# A minibinder for 5-formyltetrahydrofolate cyclo-ligase

The target was 5-formyltetrahydrofolate cyclo-ligase from Coriobacteriia.

Target sequence: MSKEALRSSLRVRRSALSKEERARADLRIAGRLLELPEVVRADCVFTYLSFGSEVDTRFVITRCWEMGKRVCLPRCAAGYTLTWHAVEDLDHLVRSRFGMEEPAAGAPQAQPAGSVYSVALVPGLAFDRRGFRLGYGGGYYDRFLPAFSGVSIGLCRSDLLSDELPSLSEYDYPVDLVVTDNEAIRPAAPLVR

Starting binder sequence: MSESLLMSILEFVKNSPGLTVKEKKNVFKELHETGVLSQKDYEKIMRLFEEYVKENGLTLEEQ

In silico complex, binder last:
């Protein structure tokens, strides 16, 4: 099965979940995530701001602020890169030309390698049990993750978790952990030195 | 669970786009049935949600 055929199938499956099912799953994901030792001890959380039917991050962001953590949101930048910016609320975001909310360009920048205890919350259409994901085709996170010094965590509804995604290449970069509404998955350490 | 966390769950469900009052009650019920909310937390969150519904004059089919 090609990646494009798999994306089409997974988009259909994701759209088939009712709004009730998504709300419940996303609260269960958030609960599991917030209990992880890696998240509890983190000083900084690098996270996407959920859009459309993505796993919700707005609840997690609010809880992280209540726990005293810094939260950093991305802007898309030139060359399919992300810049990261600390935010203290969701009320002063700007809209990109694609309609997604992002920090203002002048917002204080944060470095992905700048915190000893940090986590990154990573979106995707689907994940597998080795930590690989099927994204939307832009490659932003495959470029970001090798440079990130903290623990990366994929957020995935269990209906979109597979044992192994097909058609992986050398450019696909796995996350360190996957959290679903049913479990937290800690793949064997895939990186050697 | 903590009061802060319970209120966060309440606000999340209250503000979920596209859910009717009936559907929001079903989310709380399912969280209880699956063990996320204890009986005590479920009773409290449902009481608070029903007060919100009454104060805002909402029907089961409204959002």
């Amino acid at each position: 099965m090609s990646k494009e055929a798999l994306r089409s199938s997974l988009r259909v499956r994701r759209s088939a979940l009712s709004k009730e099912e998504r709300a419940r799953a996303d609260l269960r994901i958030a609960g599991r995530l917030l209990e992880l030792p890696e998240v509890v001890r983190a000083d900084c959380v690098f996270t996407y701001l959920s859009f459309g039917s993505e796993v919700d991050t707005r609840f997690v962001i609010t809880r992280c602020w209540e726990m005293g953590k810094r939260v950093c949101l991305p802007r898309c930048a030139a060359g399919y890169t992300l810049t990261w910016h600390a935010v203290e609320d969701l009320d002063h975001l700007v809209r990109s030309r694609f309609g997604m909310e992002e920090p203002a360009a002048g917002a204080p920048q944060a470095q992905p390698a700048g915190s000893v205890y940090s986590v990154a919350l990573v979106p995707g259409l689907a994940f597998d049990r080795r930590g690989f994901r099927l994204g939307y085709g832009g490659g932003y996170y495959d470029r970001f993750l090798p440079a990130f010094s903290g623990v990366s965590i994929g957020l995935c509804r269990s209906d979109l978790l597979s044992d192994e995604l097909p058609s992986l290449s050398e450019y696909d970069y796995p996350v360190d952990l996957v959290v679903t509404d049913n479990e937290a998955i800690r793949p064997a350490a895939p990186l050697v030195r | 669970m903590s009061e802060s966390l319970l209120m966060s769950i309440l606000e999340f469900v209250k503000n979920s786009p596209g859910l009717t009052v009936k559907e929001k009650k079903n989310v709380f019920k399912e969280l209880h049935e699956t063990g996320v909310l204890s009986q005590k937390d479920y009773e409290k969150i449902m009481r608070l949600f029903e007060e919100y519904v009454k104060e805002n004059g909402l029907t089961l089919e409204e959002q």

All structures and binding effects here were computed rather than measured, so experiments might show otherwise.

## Helix 1 and the adjoining loop

With the starting design as the reference, the first variant changed binder Gly18 to Gln, at a loop position that only grazed target Lys19. The binder was now predicted to bind less readily. No reliable bound arrangement emerged, perhaps because the loop needed a backbone shape that glycine adopts easily.

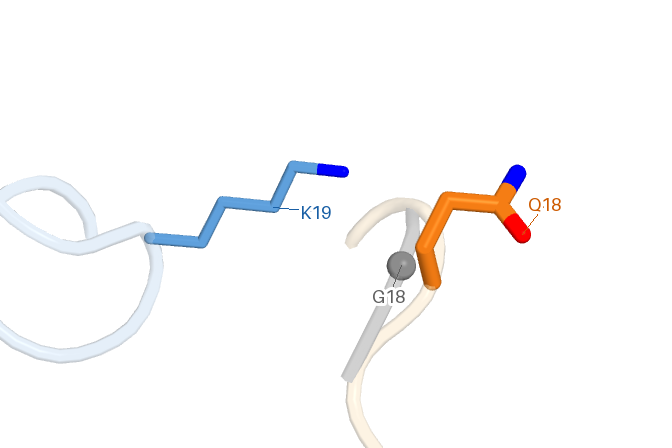
Gly18 to Gln, overlaid on the reference pose near target Lys19, with the old residue gray, the new one orange and the target's residues blue. Each close-up shows one of several predicted models, with close polar atoms joined by dashes; the text goes by what most predictions agree on, which may be fewer bonds.

Two replacements in helix 1 came together: Leu5 to Arg and Val13 to Met. Leu5 had rested against target Arg63, while Val13 had brushed target Leu27. The pair counted as a loss for predicted binding, and its placement was uncertain. Repulsion between the new arginine and target Arg63 was plausible, but either replacement could have been responsible.

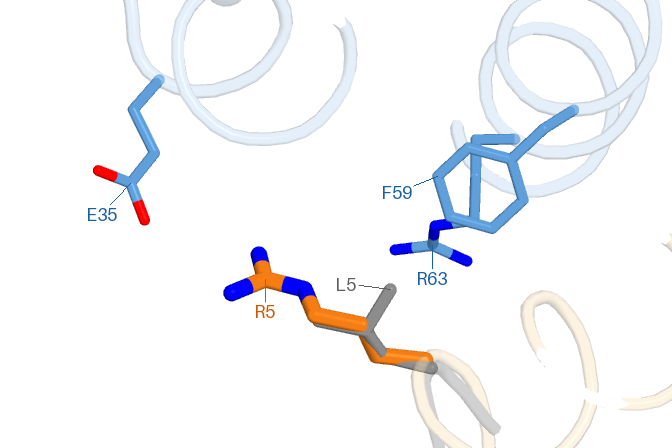
Leu5 to Arg, with target Glu35, Phe59 and Arg63.

Another variant combined Ile9 to Met with Leu19 to Asn. Ile9 in helix 1 had contacted target Leu27 and Phe59, and Leu19 in the loop had lain against target Lys19 and Glu20. This variant was expected to bind less tightly than the reference. Its contacts could not be assigned, though either change might have disturbed nonpolar packing.

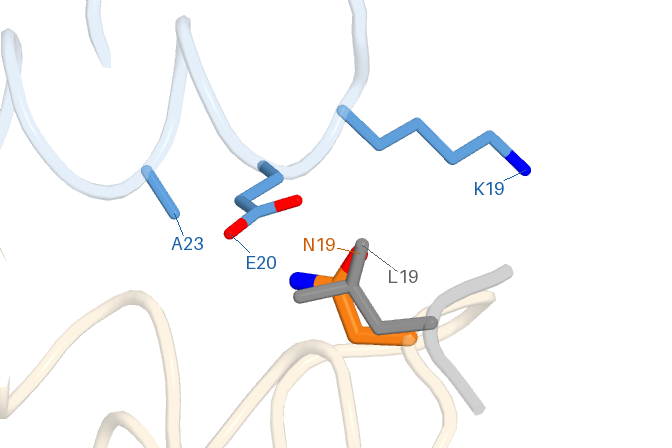
Leu19 to Asn, with target Lys19, Glu20 and Ala23.

Leu5 to Thr altered only the side chain lying on target Arg63. Modelled recognition of the target was poorer. The complex was ill defined, possibly because threonine offers less nonpolar surface and is less suited to a helix.

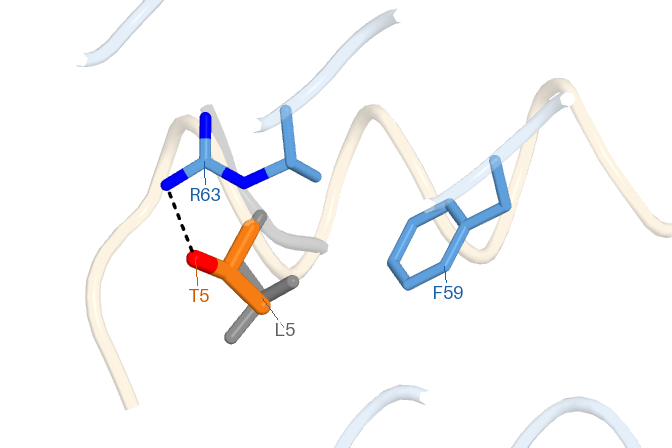
Leu5 to Thr, with target Phe59 and Arg63.

Ser4 to Tyr replaced a helix 1 residue that had hydrogen-bonded to target Arg63 and Glu66. The resulting binder engaged the target less readily in the prediction. It had no dependable pose, and the long aromatic side chain probably could not reproduce serine's close polar contacts.

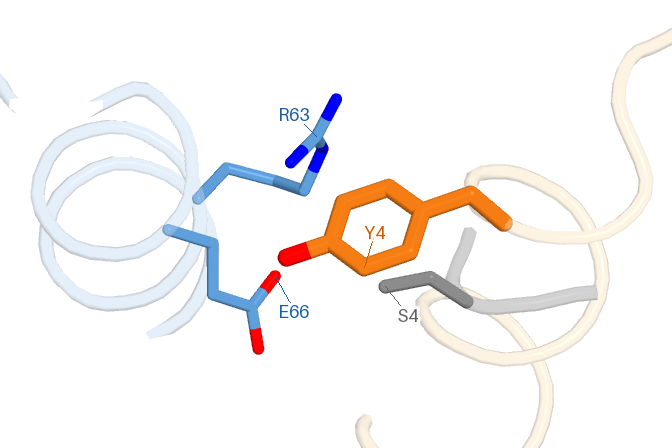
Ser4 to Tyr, with target Arg63 and Glu66.

## The faces of the two helices

In helix 2, Leu31 to Phe enlarged a residue in light contact with target Arg24 and Leu27. This was a setback for computed binding. Without a trustworthy structure the cause stayed open, although the rigid ring may have fitted poorly.

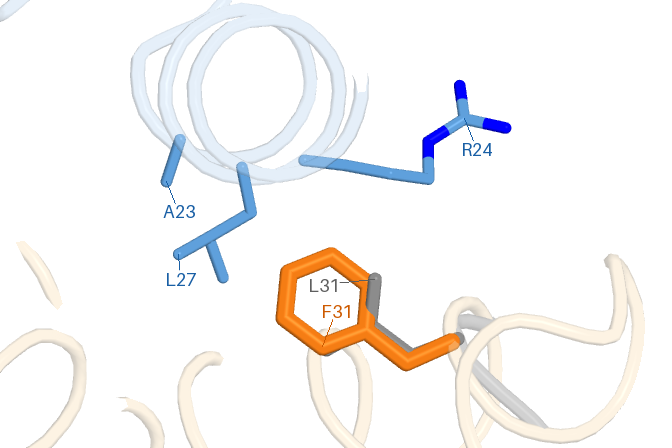
Leu31 to Phe, overlaid on the reference pose beside target Ala23, Arg24 and Leu27.

Back in helix 1, Leu5 to Tyr put an aromatic ring where leucine had met target Arg63. Taken alone, this replacement was predicted to give far tighter binding than the reference. Tyr5 kept that contact and also reached target Leu34 and Phe59, suggesting that its ring covered a nonpolar patch that leucine and threonine could not span. This variant became the reference.

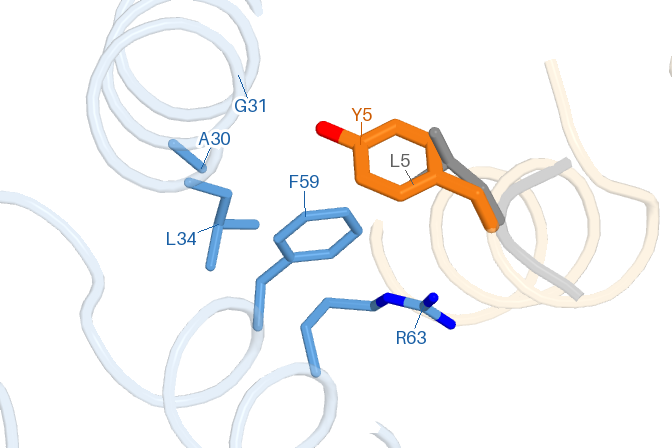
Leu5 to Tyr, with target Leu34, Phe59 and Arg63.

Thr34 to Asp changed a helix 2 residue that had scarcely reached target Arg28 in the reference. Predicted recognition was better. Asp34 formed salt bridges with target Arg24 and Arg28 and packed against the latter, while binder Asn26 gained contact with target Glu20. Pairing a carboxylate with two positive side chains probably explained the gain, and Asp34 joined Tyr5 in the reference.

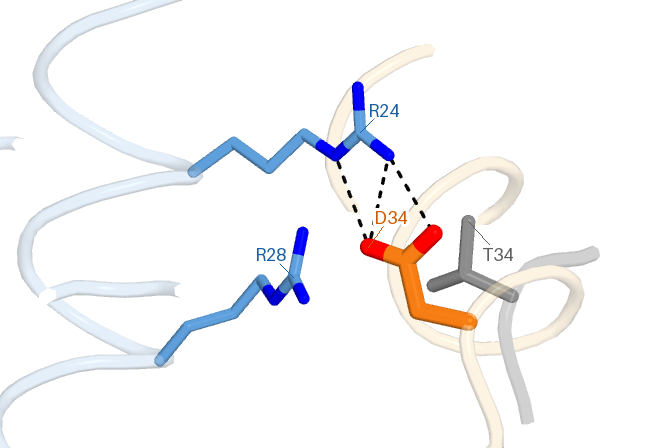
Thr34 to Asp, with target Arg24 and Arg28.

## The serines facing target Arg63

Ser8 to Trp replaced a helix 1 residue that had touched target Phe59 and hydrogen-bonded to target Arg63. The binder was now expected to bind far less readily. No convincing complex was found, most likely because the bulky indole could not fit where serine had sat.

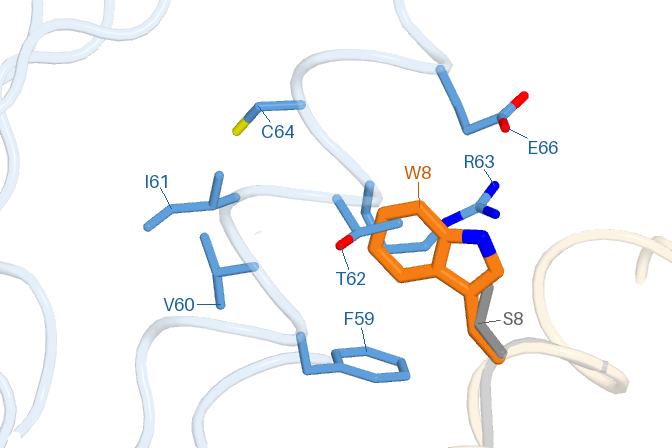
Ser8 to Trp, overlaid on the reference pose near target Phe59, Thr62, Arg63 and Glu66.

One helical turn away, Ser4 to Trp changed a residue whose hydrogen bonds in the reference went to target Arg63. It was a heavy loss for predicted binding, and the pose was unresolved. Together with the tyrosine result, this suggested that large rings did not suit position 4.

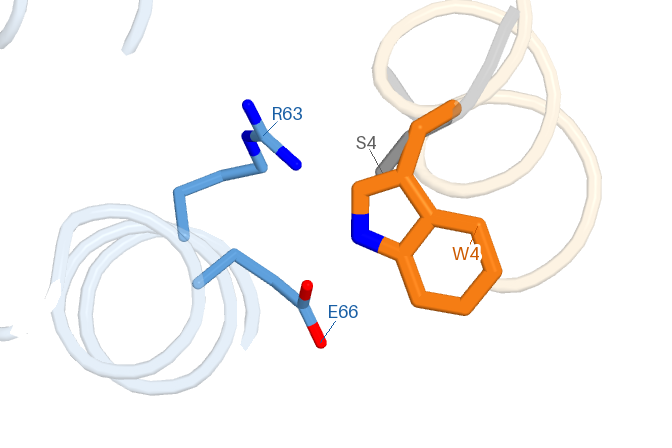
Ser4 to Trp, with target Arg63 and Glu66.

## Binder Phe12 and Leu19

Phe12 to Tyr added a hydroxyl to a helix 1 ring nestled against target Ala23, Leu27, Asp56 and Phe59. The variant was predicted to bind about as tightly as the reference. Tyr12 retained all those partners except Ala23, so the shared ring apparently supplied the important packing. The reference kept Phe12.

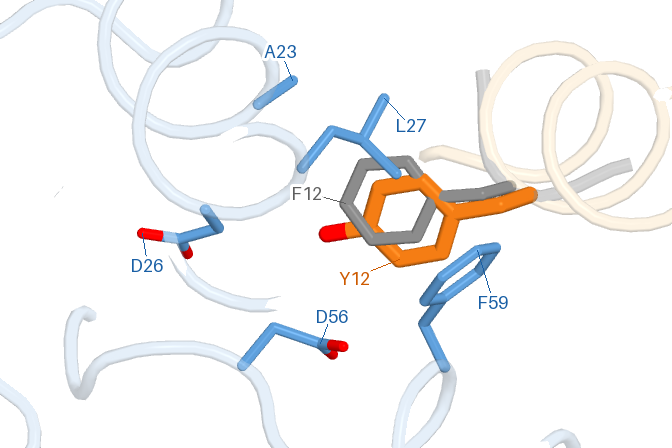
Phe12 to Tyr, with target Ala23, Leu27, Asp56 and Phe59.

Phe12 to Arg exchanged the same ring for a flexible, positive side chain. Computed recognition was far poorer, and the binder could not be placed with confidence. Any attraction to target Asp56 seemingly failed to make up for the ring's packing against target Leu27 and Phe59.

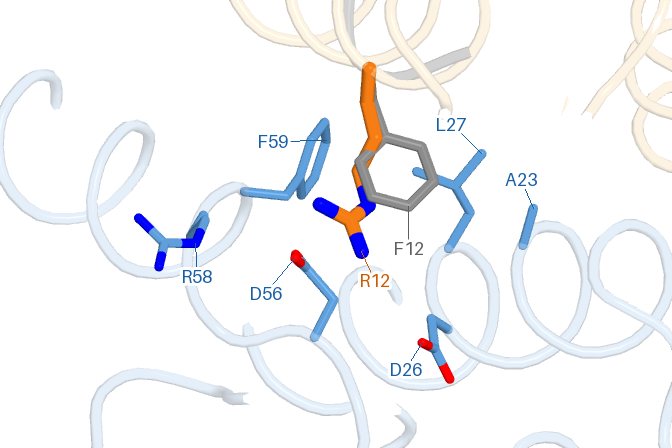
Phe12 to Arg, overlaid on the reference pose among target Leu27, Asp56, Arg58 and Phe59.

In the loop, Leu19 to Lys introduced a charge where leucine had leaned on target Lys19 and Glu20. The modelled binder attached far less readily. Its contacts were uncertain, but lysine may have packed less well than leucine or been repelled by target Lys19.

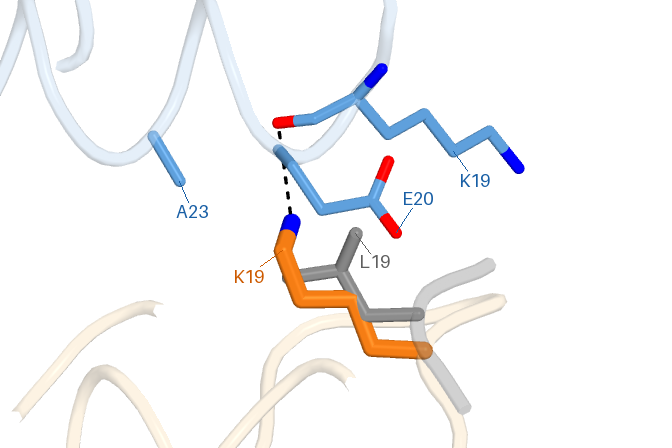
Binder Leu19 to Lys, with target Lys19, Glu20 and Ala23.

Phe12 to Val shortened the side chain spanning target Ala23, Leu27, Asp56 and Phe59. This was a major setback for predicted binding, with no credible pose. Nonpolar character alone seemed insufficient here without the reach and flat face of a ring.

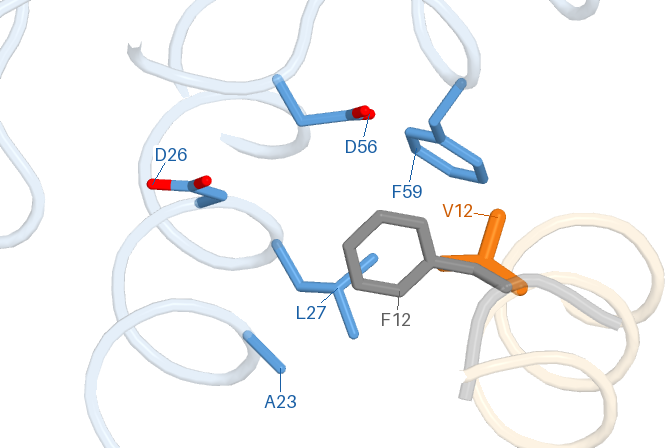
Phe12 to Val, with target Ala23, Leu27, Asp56 and Phe59.

Leu19 to Asn was then made by itself, again altering the contact with target Lys19 and Glu20. The variant was expected to bind far less tightly than the reference. Yet Asn19 still touched both residues and hydrogen-bonded to their backbone, and binder Ser4 gained a hydrogen bond to target Glu66. These contacts did not explain the result. One possibility was that the new bonds could not repay the cost of removing water from an amide and giving up leucine's nonpolar surface.

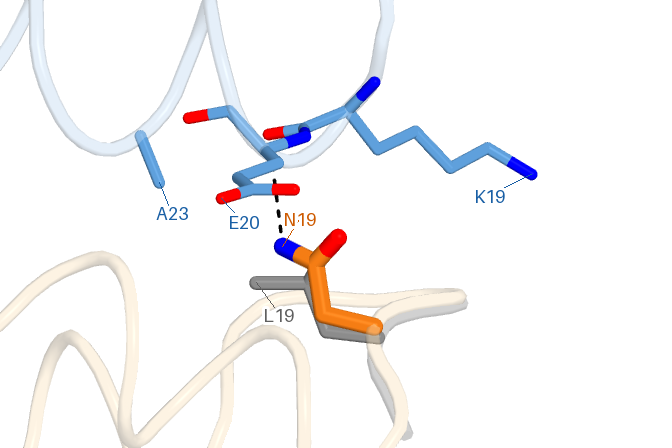
Leu19 to Asn, beside target Lys19, Glu20 and Ala23.

## Charged and polar contacts

Ser16 to Lys in the loop was paired with Glu30 to Gly in helix 2. Ser16 had skimmed target Ala23, while Glu30 had packed and formed a salt bridge with target Arg24 but lain near the like-charged target Glu20. In this variant, predicted recognition was better.

Lys16 formed a salt bridge with target Asp56, and Gly30 hardly met target Arg24. Binder Ile9, Phe12 and Asn26 lost their packing against target Leu27, Ala23 and Glu20, respectively. The new ion pair, relief of repulsion or both might have outweighed these losses, but neither replacement was tested alone. Both were carried into the reference.

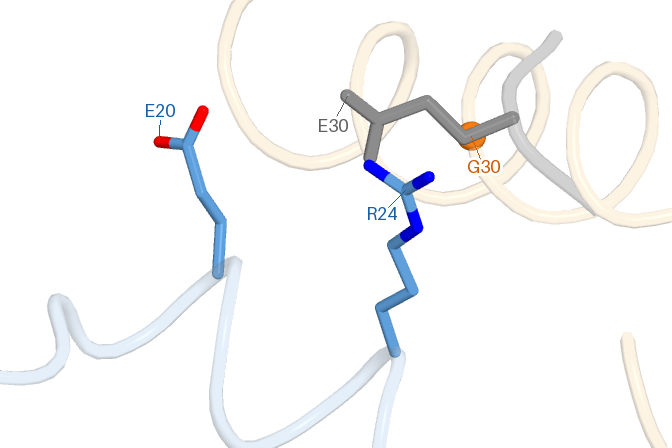
Glu30 to Gly, with target Glu20 and Arg24.

Ser8 to Asp placed a negative charge where serine had contacted target Phe59 and hydrogen-bonded to target Arg63. It proved roughly neutral for predicted binding. Asp8 packed against both and formed a salt bridge with target Arg63, but its closeness to target Glu66 may have cancelled the benefit. Ser8 was retained.

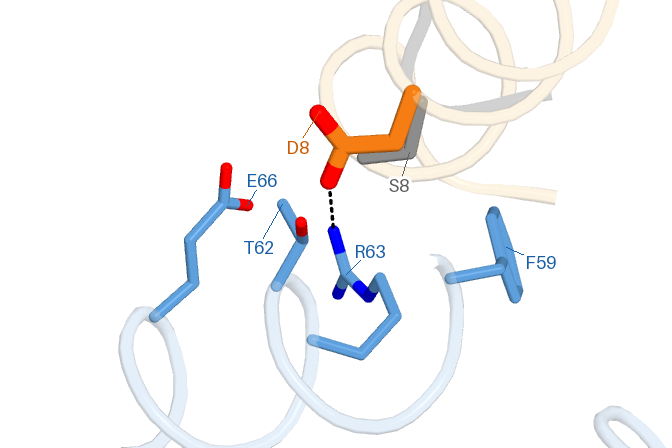
Ser8 to Asp, with target Phe59, Arg63 and Glu66.

## The interface as a whole

The best design combined Leu5 to Tyr, Ser16 to Lys, Glu30 to Gly and Thr34 to Asp. It was predicted to bind far better than the start, with a confidently modelled interface.

Final binder sequence: MSESYLMSILEFVKNKPGLTVKEKKNVFKGLHEDGVLSQKDYEKIMRLFEEYVKENGLTLEEQ

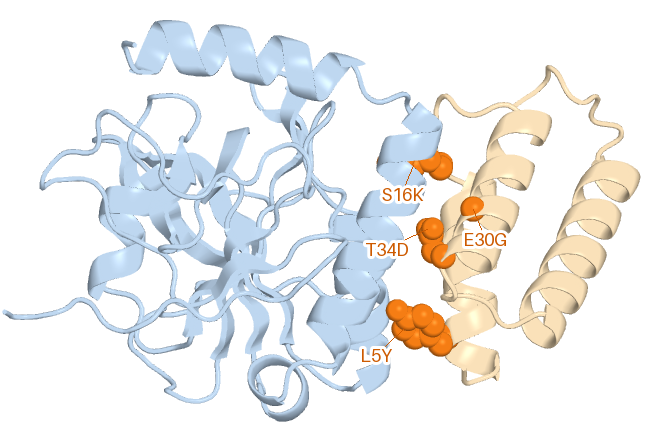
The final complex, with the target pale blue, the binder pale orange and the side chains that differ from the start shown as orange spheres.

The predictions favored aromatic rings at binder positions 5 and 12, which together with Ile9 covered the nonpolar surface formed by target Leu27, Leu34 and Phe59. Tyrosine did best at 5, and either phenylalanine or tyrosine served at 12. Small polar residues suited the positions facing target Arg63: serine at 4, and serine or aspartate at 8. In the loop, leucine was preferred at 19, even though its target neighbors were charged.

Around this core, the predictions favored complementary charge, with binder Asp34 facing target Arg24 and Arg28. Binder Lys16 opposite target Asp56 fitted that pattern, though it was supported only in combination with Gly30. The predictions argued against large rings at 4 or 8, threonine at 5, valine or arginine at 12, glutamine at 18, lysine or asparagine at 19, and phenylalanine at 31.